# Mutating a minibinder against a bacterial TIGR00725 family protein

The target is a bacterial TIGR00725 family protein: MMKKLIGVIGGRDATPELEEIAYQVGRLIAKNSYGLVCGGRGGIMEAAARGCAEQGGLTVGILLGEDTSEANPYIQVAIPTGLGIARNLLVVRAAEGLIAIDGKFGTLSEIAFALQLEKPLVGIYTWDVEPTMPTAQSAEEAMQKLLSMIA

The starting minibinder is: MTEEEKKLAKAYVRLVKVAKKKGKLDKFALMILRLLQGADENPEAPPEYMELMEELADEIEKIAQ

Predicted starting complex, target first:
Amino acid sequence: MMKKLIGVIGGRDATPELEEIAYQVGRLIAKNSYGLVCGGRGGIMEAAARGCAEQGGLTVGILLGEDTSEANPYIQVAIPTGLGIARNLLVVRAAEGLIAIDGKFGTLSEIAFALQLEKPLVGIYTWDVEPTMPTAQSAEEAMQKLLSMIA
Amino acid sequence: MTEEEKKLAKAYVRLVKVAKKKGKLDKFALMILRLLQGADENPEAPPEYMELMEELADEIEKIAQ
């Protein structure tokens, strides 16, 4: 049976408050028996990976470069792609659903892909590009909404 | 988000939507992402990148299936 993954997308430069939300999202992913998939870098990605790993969950990083050197320390399975920014589509495809937190144009790209690939998606203080995209203000709210869309 | 960022984001979302609708998302993924990357790296030129995104979307819409 294949392990199901929830994606966490967000920027490398986020406030401590948003990183705390990401950390709690990571914990909840593990507590709900999902693995976490992300771009494997710092900021939101690292905080979520830490939360997931500390709760005994699986963490997968899909990396820009050709080796694993860029992976944050909480990634357990590091997949170098050498695809650069194009690897963002792989993060979206690997996920059963995604939570987007803060972020810049890299995050926008993943939001757009998720919407068009009809992946469940919840945003926390991020791009407001689709009126029907669910939003949340806490990790718990986001996870509850996301899980209801996956079920 | 600034007004310019909102317009650029809408153009980008349309581009991704058209590419998916035409079954060309994988084929054009890198080009689509590089347009967005270009807009990020050149914040004083968002109208040009928005126009390029709209033009690419229009060209993909023309592709026969």

Every structure and binding outcome here comes from prediction, and nothing has been measured.

1. The first mutation is Y12F, in the binder's first helix. The starting design has no reliable docked position, so Y12 has no contacts to report. By the model, the mutant is far more likely to bind, and it becomes the best design so far. F12 rests against the target's L108, S109 and A112. Only a hydroxyl has been removed, which suggests that this largely nonpolar patch welcomes a ring but makes a polar tip costly to bury.

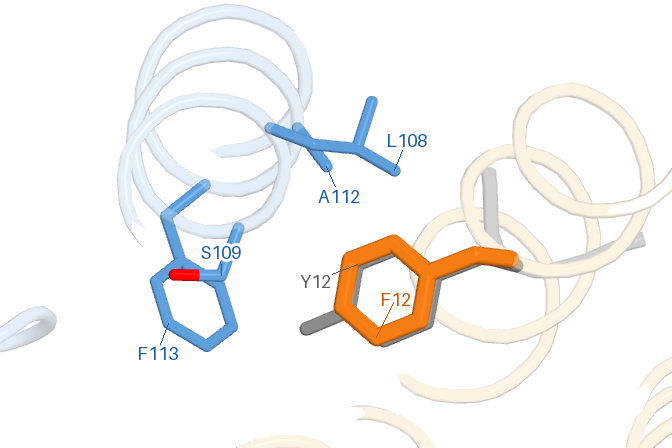
Y12F beside the target's L108, S109, A112 and F113, with the old side chain in gray, the new one in orange and target residues in blue. Only one of the repeated predictions is pictured each time, with dashes for its possible hydrogen bonds; the description keeps to bonds found in a majority of the models.

2. K17R changes a first-helix lysine that leans on the target's Q116. The mutation is predicted to be neutral and is not kept. Arginine leans on the same glutamine, so one long, positive side chain seems to serve as well as the other.

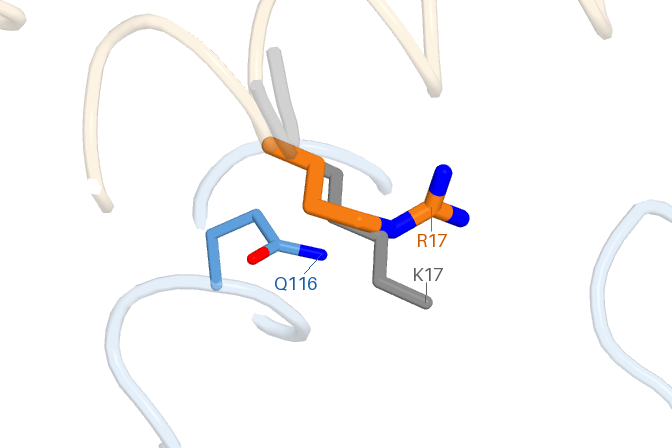
K17R with the target's Q116.

3. L33T and D40W both fall in the binder's second helix, where L33 sits against the target's I85, A86 and F113, and D40 against its F105. Computed binding goes down sharply, and the pair is dropped. The model can no longer place the binder with confidence. Threonine may be too short and polar for the leucine's greasy site, or tryptophan too large for the aspartate's place, but this mutant cannot separate the two.

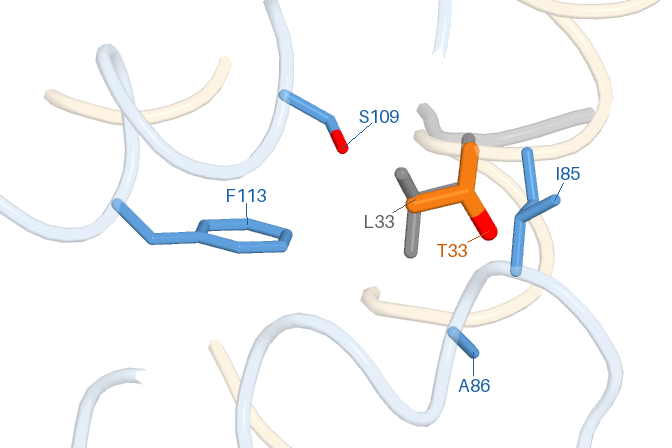
L33T with the target's I85, A86, S109 and F113.

4. Next come F12L and K20Q. The binder's F12 covers the target's L108, S109 and A112, while K20 lies along its Q116 and L117. The combination is predicted to be severely damaging and is discarded. Again, no dependable complex emerges. Leucine may fail to fill the space the ring occupied, although the loss of the lysine could also contribute.

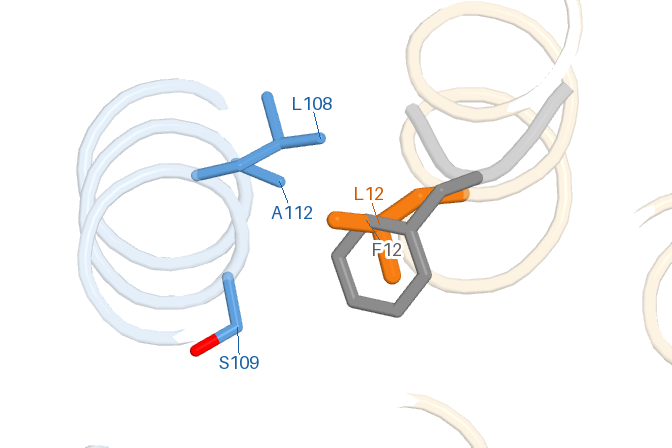
F12L with the target's L108, S109 and A112.

5. M1R replaces the binder's first residue, a loop methionine that touches the target's W127. Predicted affinity increases, making this the best design so far. R1 stays against the tryptophan, and it adds a salt bridge to the target's D102 and a hydrogen bond to the backbone of G103. Arginine probably suits this spot because its long stem can pack as methionine did while its charged tip reaches polar partners.

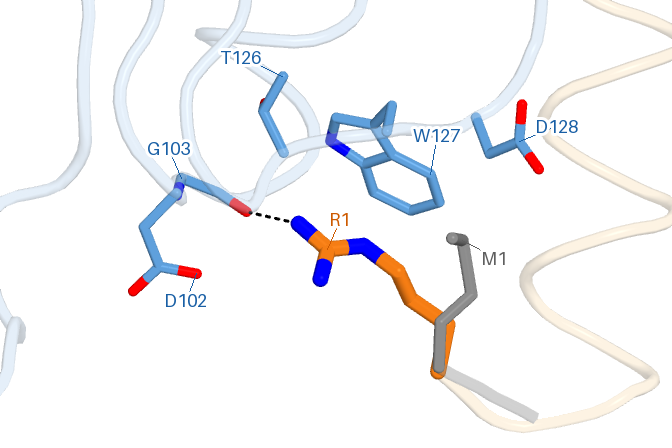
M1R with the target's D102, G103, T126, W127 and D128.

6. This mutant combines E5D and A29H. The binder's E5, in the first helix, rests on the target's F105, and A29, in the second, just grazes its L89. The mutant is much less likely to bind, by the model, and neither change stays. Its docking is too uncertain to read contacts from. Histidine might crowd a gap that alanine fits, and aspartate is both shorter than glutamate and less comfortable in a helix.

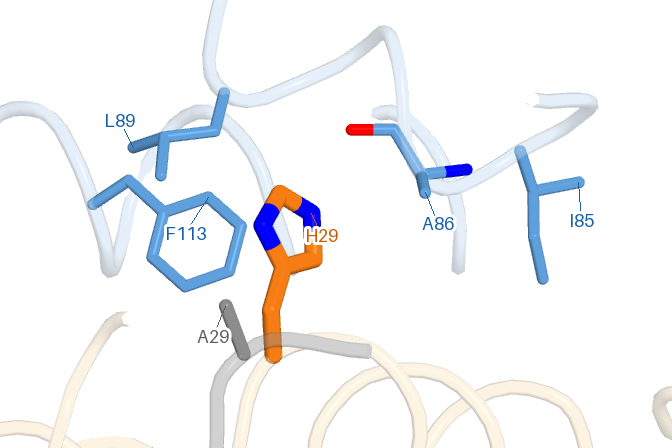
A29H with the target's I85, A86, L89 and F113.

7. E5V and L33F alter the binder's glutamate on the target's F105 and its leucine on I85, A86 and F113. Together they are predicted to be deleterious, so they are set aside. V5 touches the target's F105 and W127, and F33 extends the leucine's reach to N88, L89 and S109, but the binder's R1 loses its salt bridge to D102. Touching more of the target is not always better. The larger ring may nudge the binder out of position, though the valine could equally be responsible.

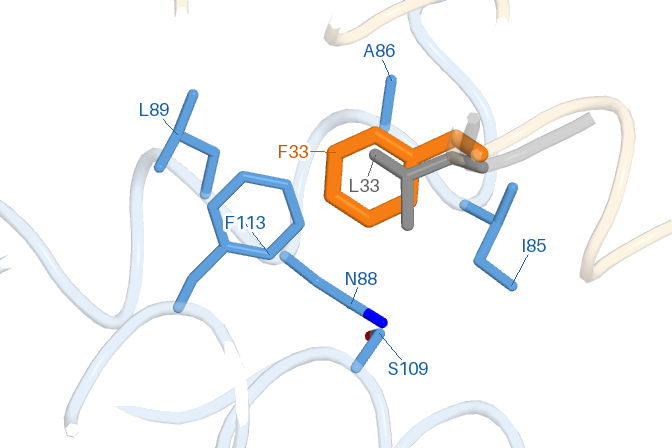
L33F with the target's I85, A86, N88, L89, S109 and F113.

8. L8F swaps a first-helix leucine that lies against the target's F105. Computed binding goes down, and the leucine stays. F8 meets the same phenylalanine, and the binder's E5 picks up a contact with the target's W127. These contacts don't explain the decline, though a rigid ring may be too bulky here.

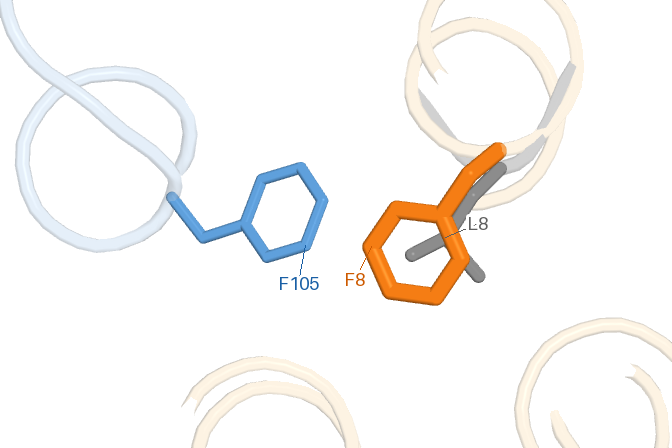
L8F with the target's F105.

9. K10Y, K17R and D40E arrive together. The binder's K10 has no consistent partner on the target, K17 touches Q116, and D40 touches F105. The set is predicted to be beneficial, and all three mutations enter the best design so far. Y10 lies against the target's V129 and hydrogen bonds to the backbone of D128, while R17 and E40 keep their predecessors' partners. Tyrosine's ring and hydroxyl make it a plausible source of the gain, but it has not been tested alone.

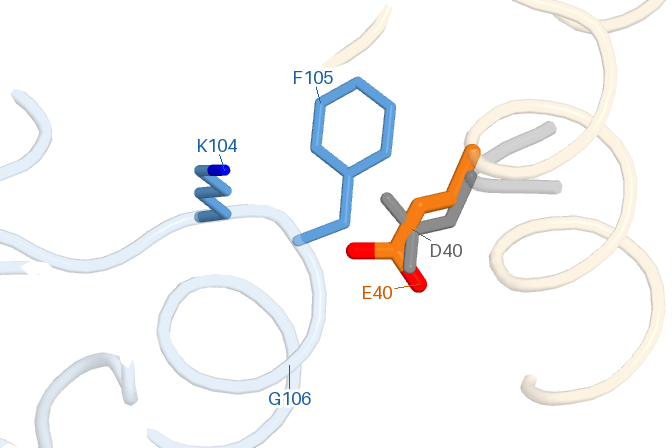
D40E with the target's K104, F105 and G106.

10. R17K returns the binder's arginine, which rests on the target's Q116, to lysine. Predicted affinity is essentially unchanged, and R17 remains. Lysine makes the same contact. This agrees with mutant 2 and suggests that the previous gain came from K10Y, D40E or both.

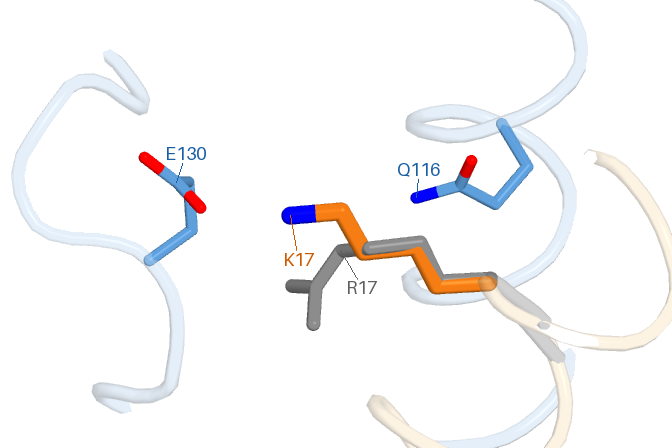
R17K with the target's Q116 and E130.

11. L8V is paired with I32M. The binder's L8 contacts the target's F105, whereas I32, in the second helix, has no lasting contact with the target. Computed binding goes up, and both mutations are carried forward. V8 still meets F105, and M32 brushes the target's F113. Elsewhere on the binder, E5 settles against F105, L25 reaches L117, and E40 forms a hydrogen bond to the F105 backbone. A smaller residue at position 8 may let the helices sit closer, which would fit the result for L8F, but the methionine's share is unknown.

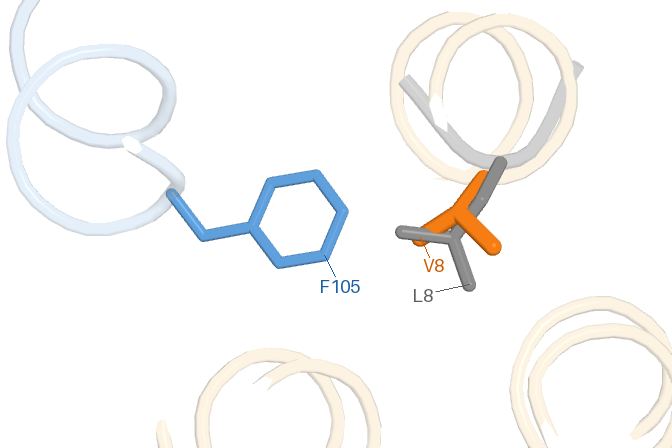
L8V with the target's F105.

12. E4D and E41N shorten glutamates in the binder's first and second helices, neither of which steadily touches the target. Predicted affinity decreases steeply, and the pair is rejected. The new residues make no steady contact either, and the binder's L36 loses touch with the target's L108. That is little to explain so large a drop. Aspartate and asparagine are poorer helix formers than glutamate, so the cost may lie in the binder's own fold.

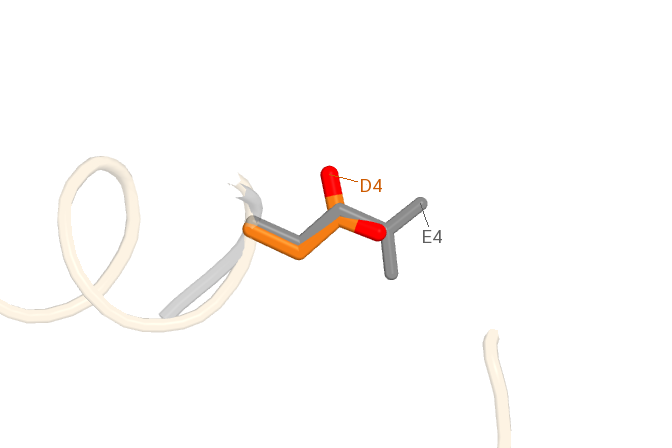
E4D, with no target residue near enough to be drawn.

13. M50A trims a methionine in the binder's third helix that has no regular contact with the target. The mutation is predicted to be tolerated, but it brings no gain and is not adopted. Alanine also stays clear of the target. The contact between the binder's L36 and the target's L108 disappears here too, so its loss alone is unlikely to account for mutant 12.

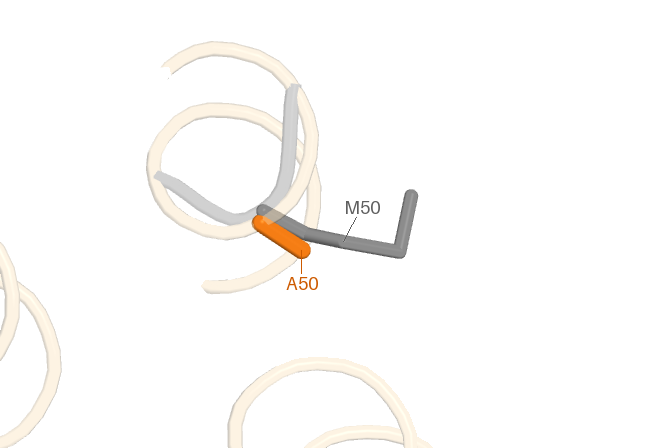
M50A, with no target residue near enough to be drawn.

14. R17H and K20N change the binder's two positive residues on the target's Q116, with K20 also touching L117. By the model, the mutant is about as likely to bind as the best design so far, which stays as it is. H17 and N20 both lie against Q116 and hydrogen bond to it, and N20 also bonds to its backbone, but no longer touches L117. The new bonds may merely offset the lost packing, since polar groups must give up water to pair with each other.

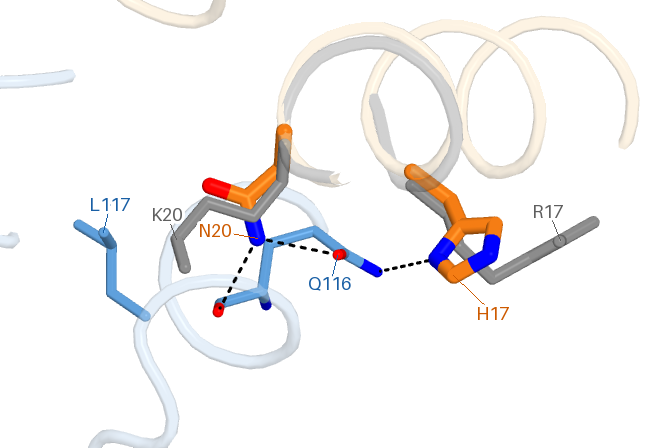
R17H and K20N with the target's Q116 and L117.

15. D58A removes a charge from the binder's third helix, at a position with no stable target contact. The change is predicted to be neutral and is left out. A58 finds no partner either, and the binder's L36 again slips off the target's L108. This position appears to matter little to the interface.

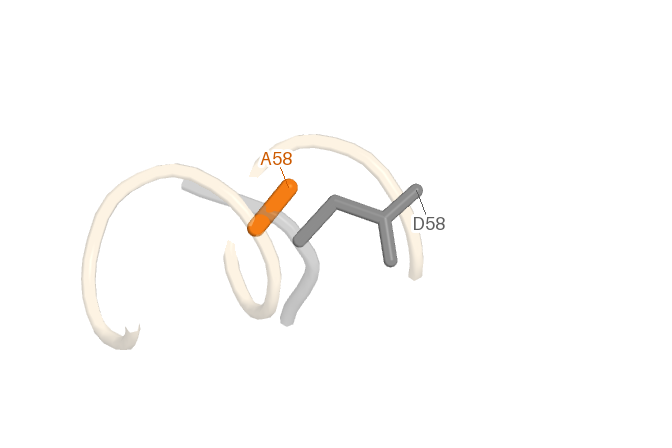
D58A, with no target residue near enough to be drawn.

16. R34Q, in the binder's second helix, comes with P46M, in the third. Neither original residue holds a contact with the target. The pair is predicted to be advantageous and joins the best design so far. Q34 remains off the interface, but M46 reaches the target's F105, and the binder's R1 now also touches T126. A flexible, nonpolar methionine could help by covering more of the F105 ring, although a contribution from R34Q cannot be excluded.

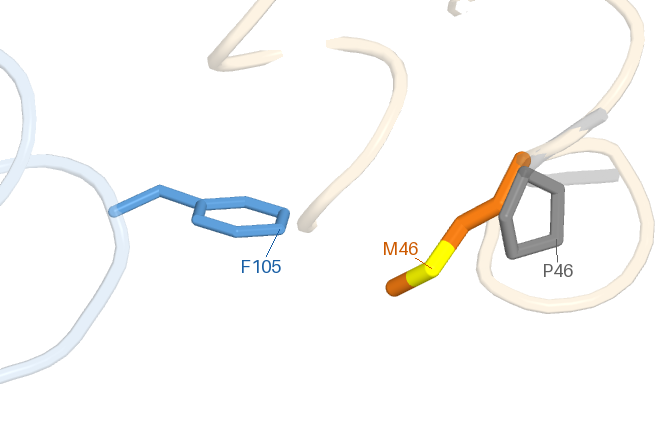
P46M with the target's F105.

17. L33A cuts back the binder's leucine on the target's I85, A86 and F113. Predicted affinity decreases, so L33 is retained. Alanine still touches I85 and A86 but falls short of F113, and the binder's R1 loses both its salt bridge to D102 and its contact with T126. With no other mutation present, this result points to leucine filling the site and perhaps steadying the whole binder.

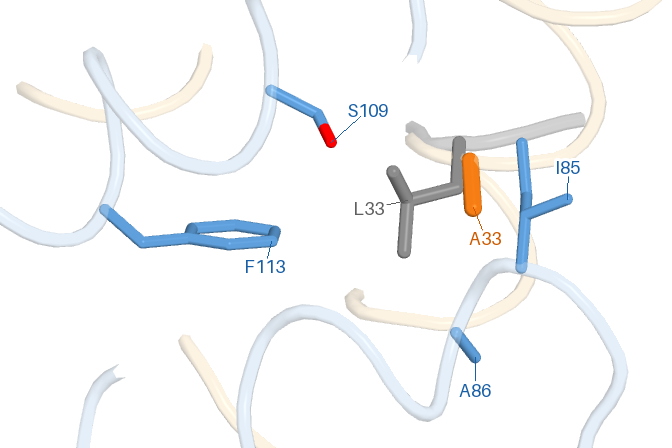
L33A with the target's I85, A86, S109 and F113.

The best design overall is mutant 16, which carries M1R, L8V, K10Y, Y12F, K17R, I32M, R34Q, D40E and P46M. It docks confidently in the model and is predicted to be far more likely to bind than the starting design.

Its sequence is: RTEEEKKVAYAFVRLVRVAKKKGKLDKFALMMLQLLQGAEENPEAMPEYMELMEELADEIEKIAQ

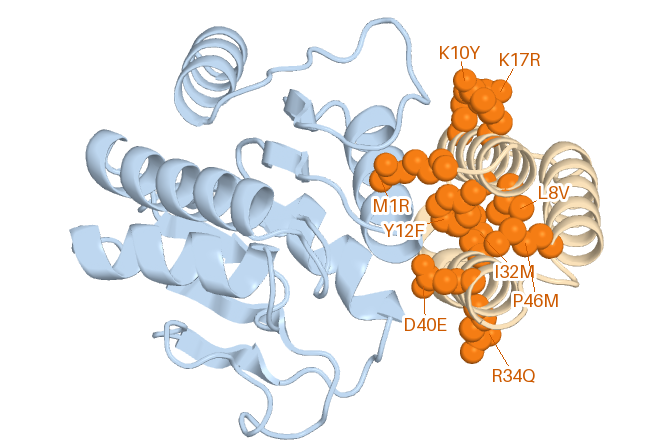
The final complex, with the target in pale blue, the binder in pale orange and the side chains that differ from the start as orange spheres.

So what does this target want? The predictions favor a nonpolar core laid across its helices. Binder position 12 does best with phenylalanine against the target's L108, S109 and A112, and position 33 with leucine against I85, A86 and F113. The binder's A9, V16, L25 and L36 extend this surface, though they were never varied. Around the target's F105, the favored design places a small V8, a flexible M46 and glutamates at positions 5 and 40, with the caveat that none of these was tested singly.

At the edges, the predictions favor side chains that combine packing with a polar contact. Arginine at binder position 1 lies on the target's W127 and pairs with D102, and tyrosine at position 10 covers V129 while bonding to the D128 backbone. The binder's D26, also never varied, forms a salt bridge with the target's R93. Positions 17 and 20, facing the target's Q116, accept more than one polar solution.

The clearest things to avoid, by the model, are tyrosine at binder position 12, phenylalanine at 8 and alanine at 33. The pairs L33T with D40W, F12L with K20Q, E5D with A29H, and E5V with L33F are also disfavored. So is E4D with E41N, a reminder that even residues away from the target need care.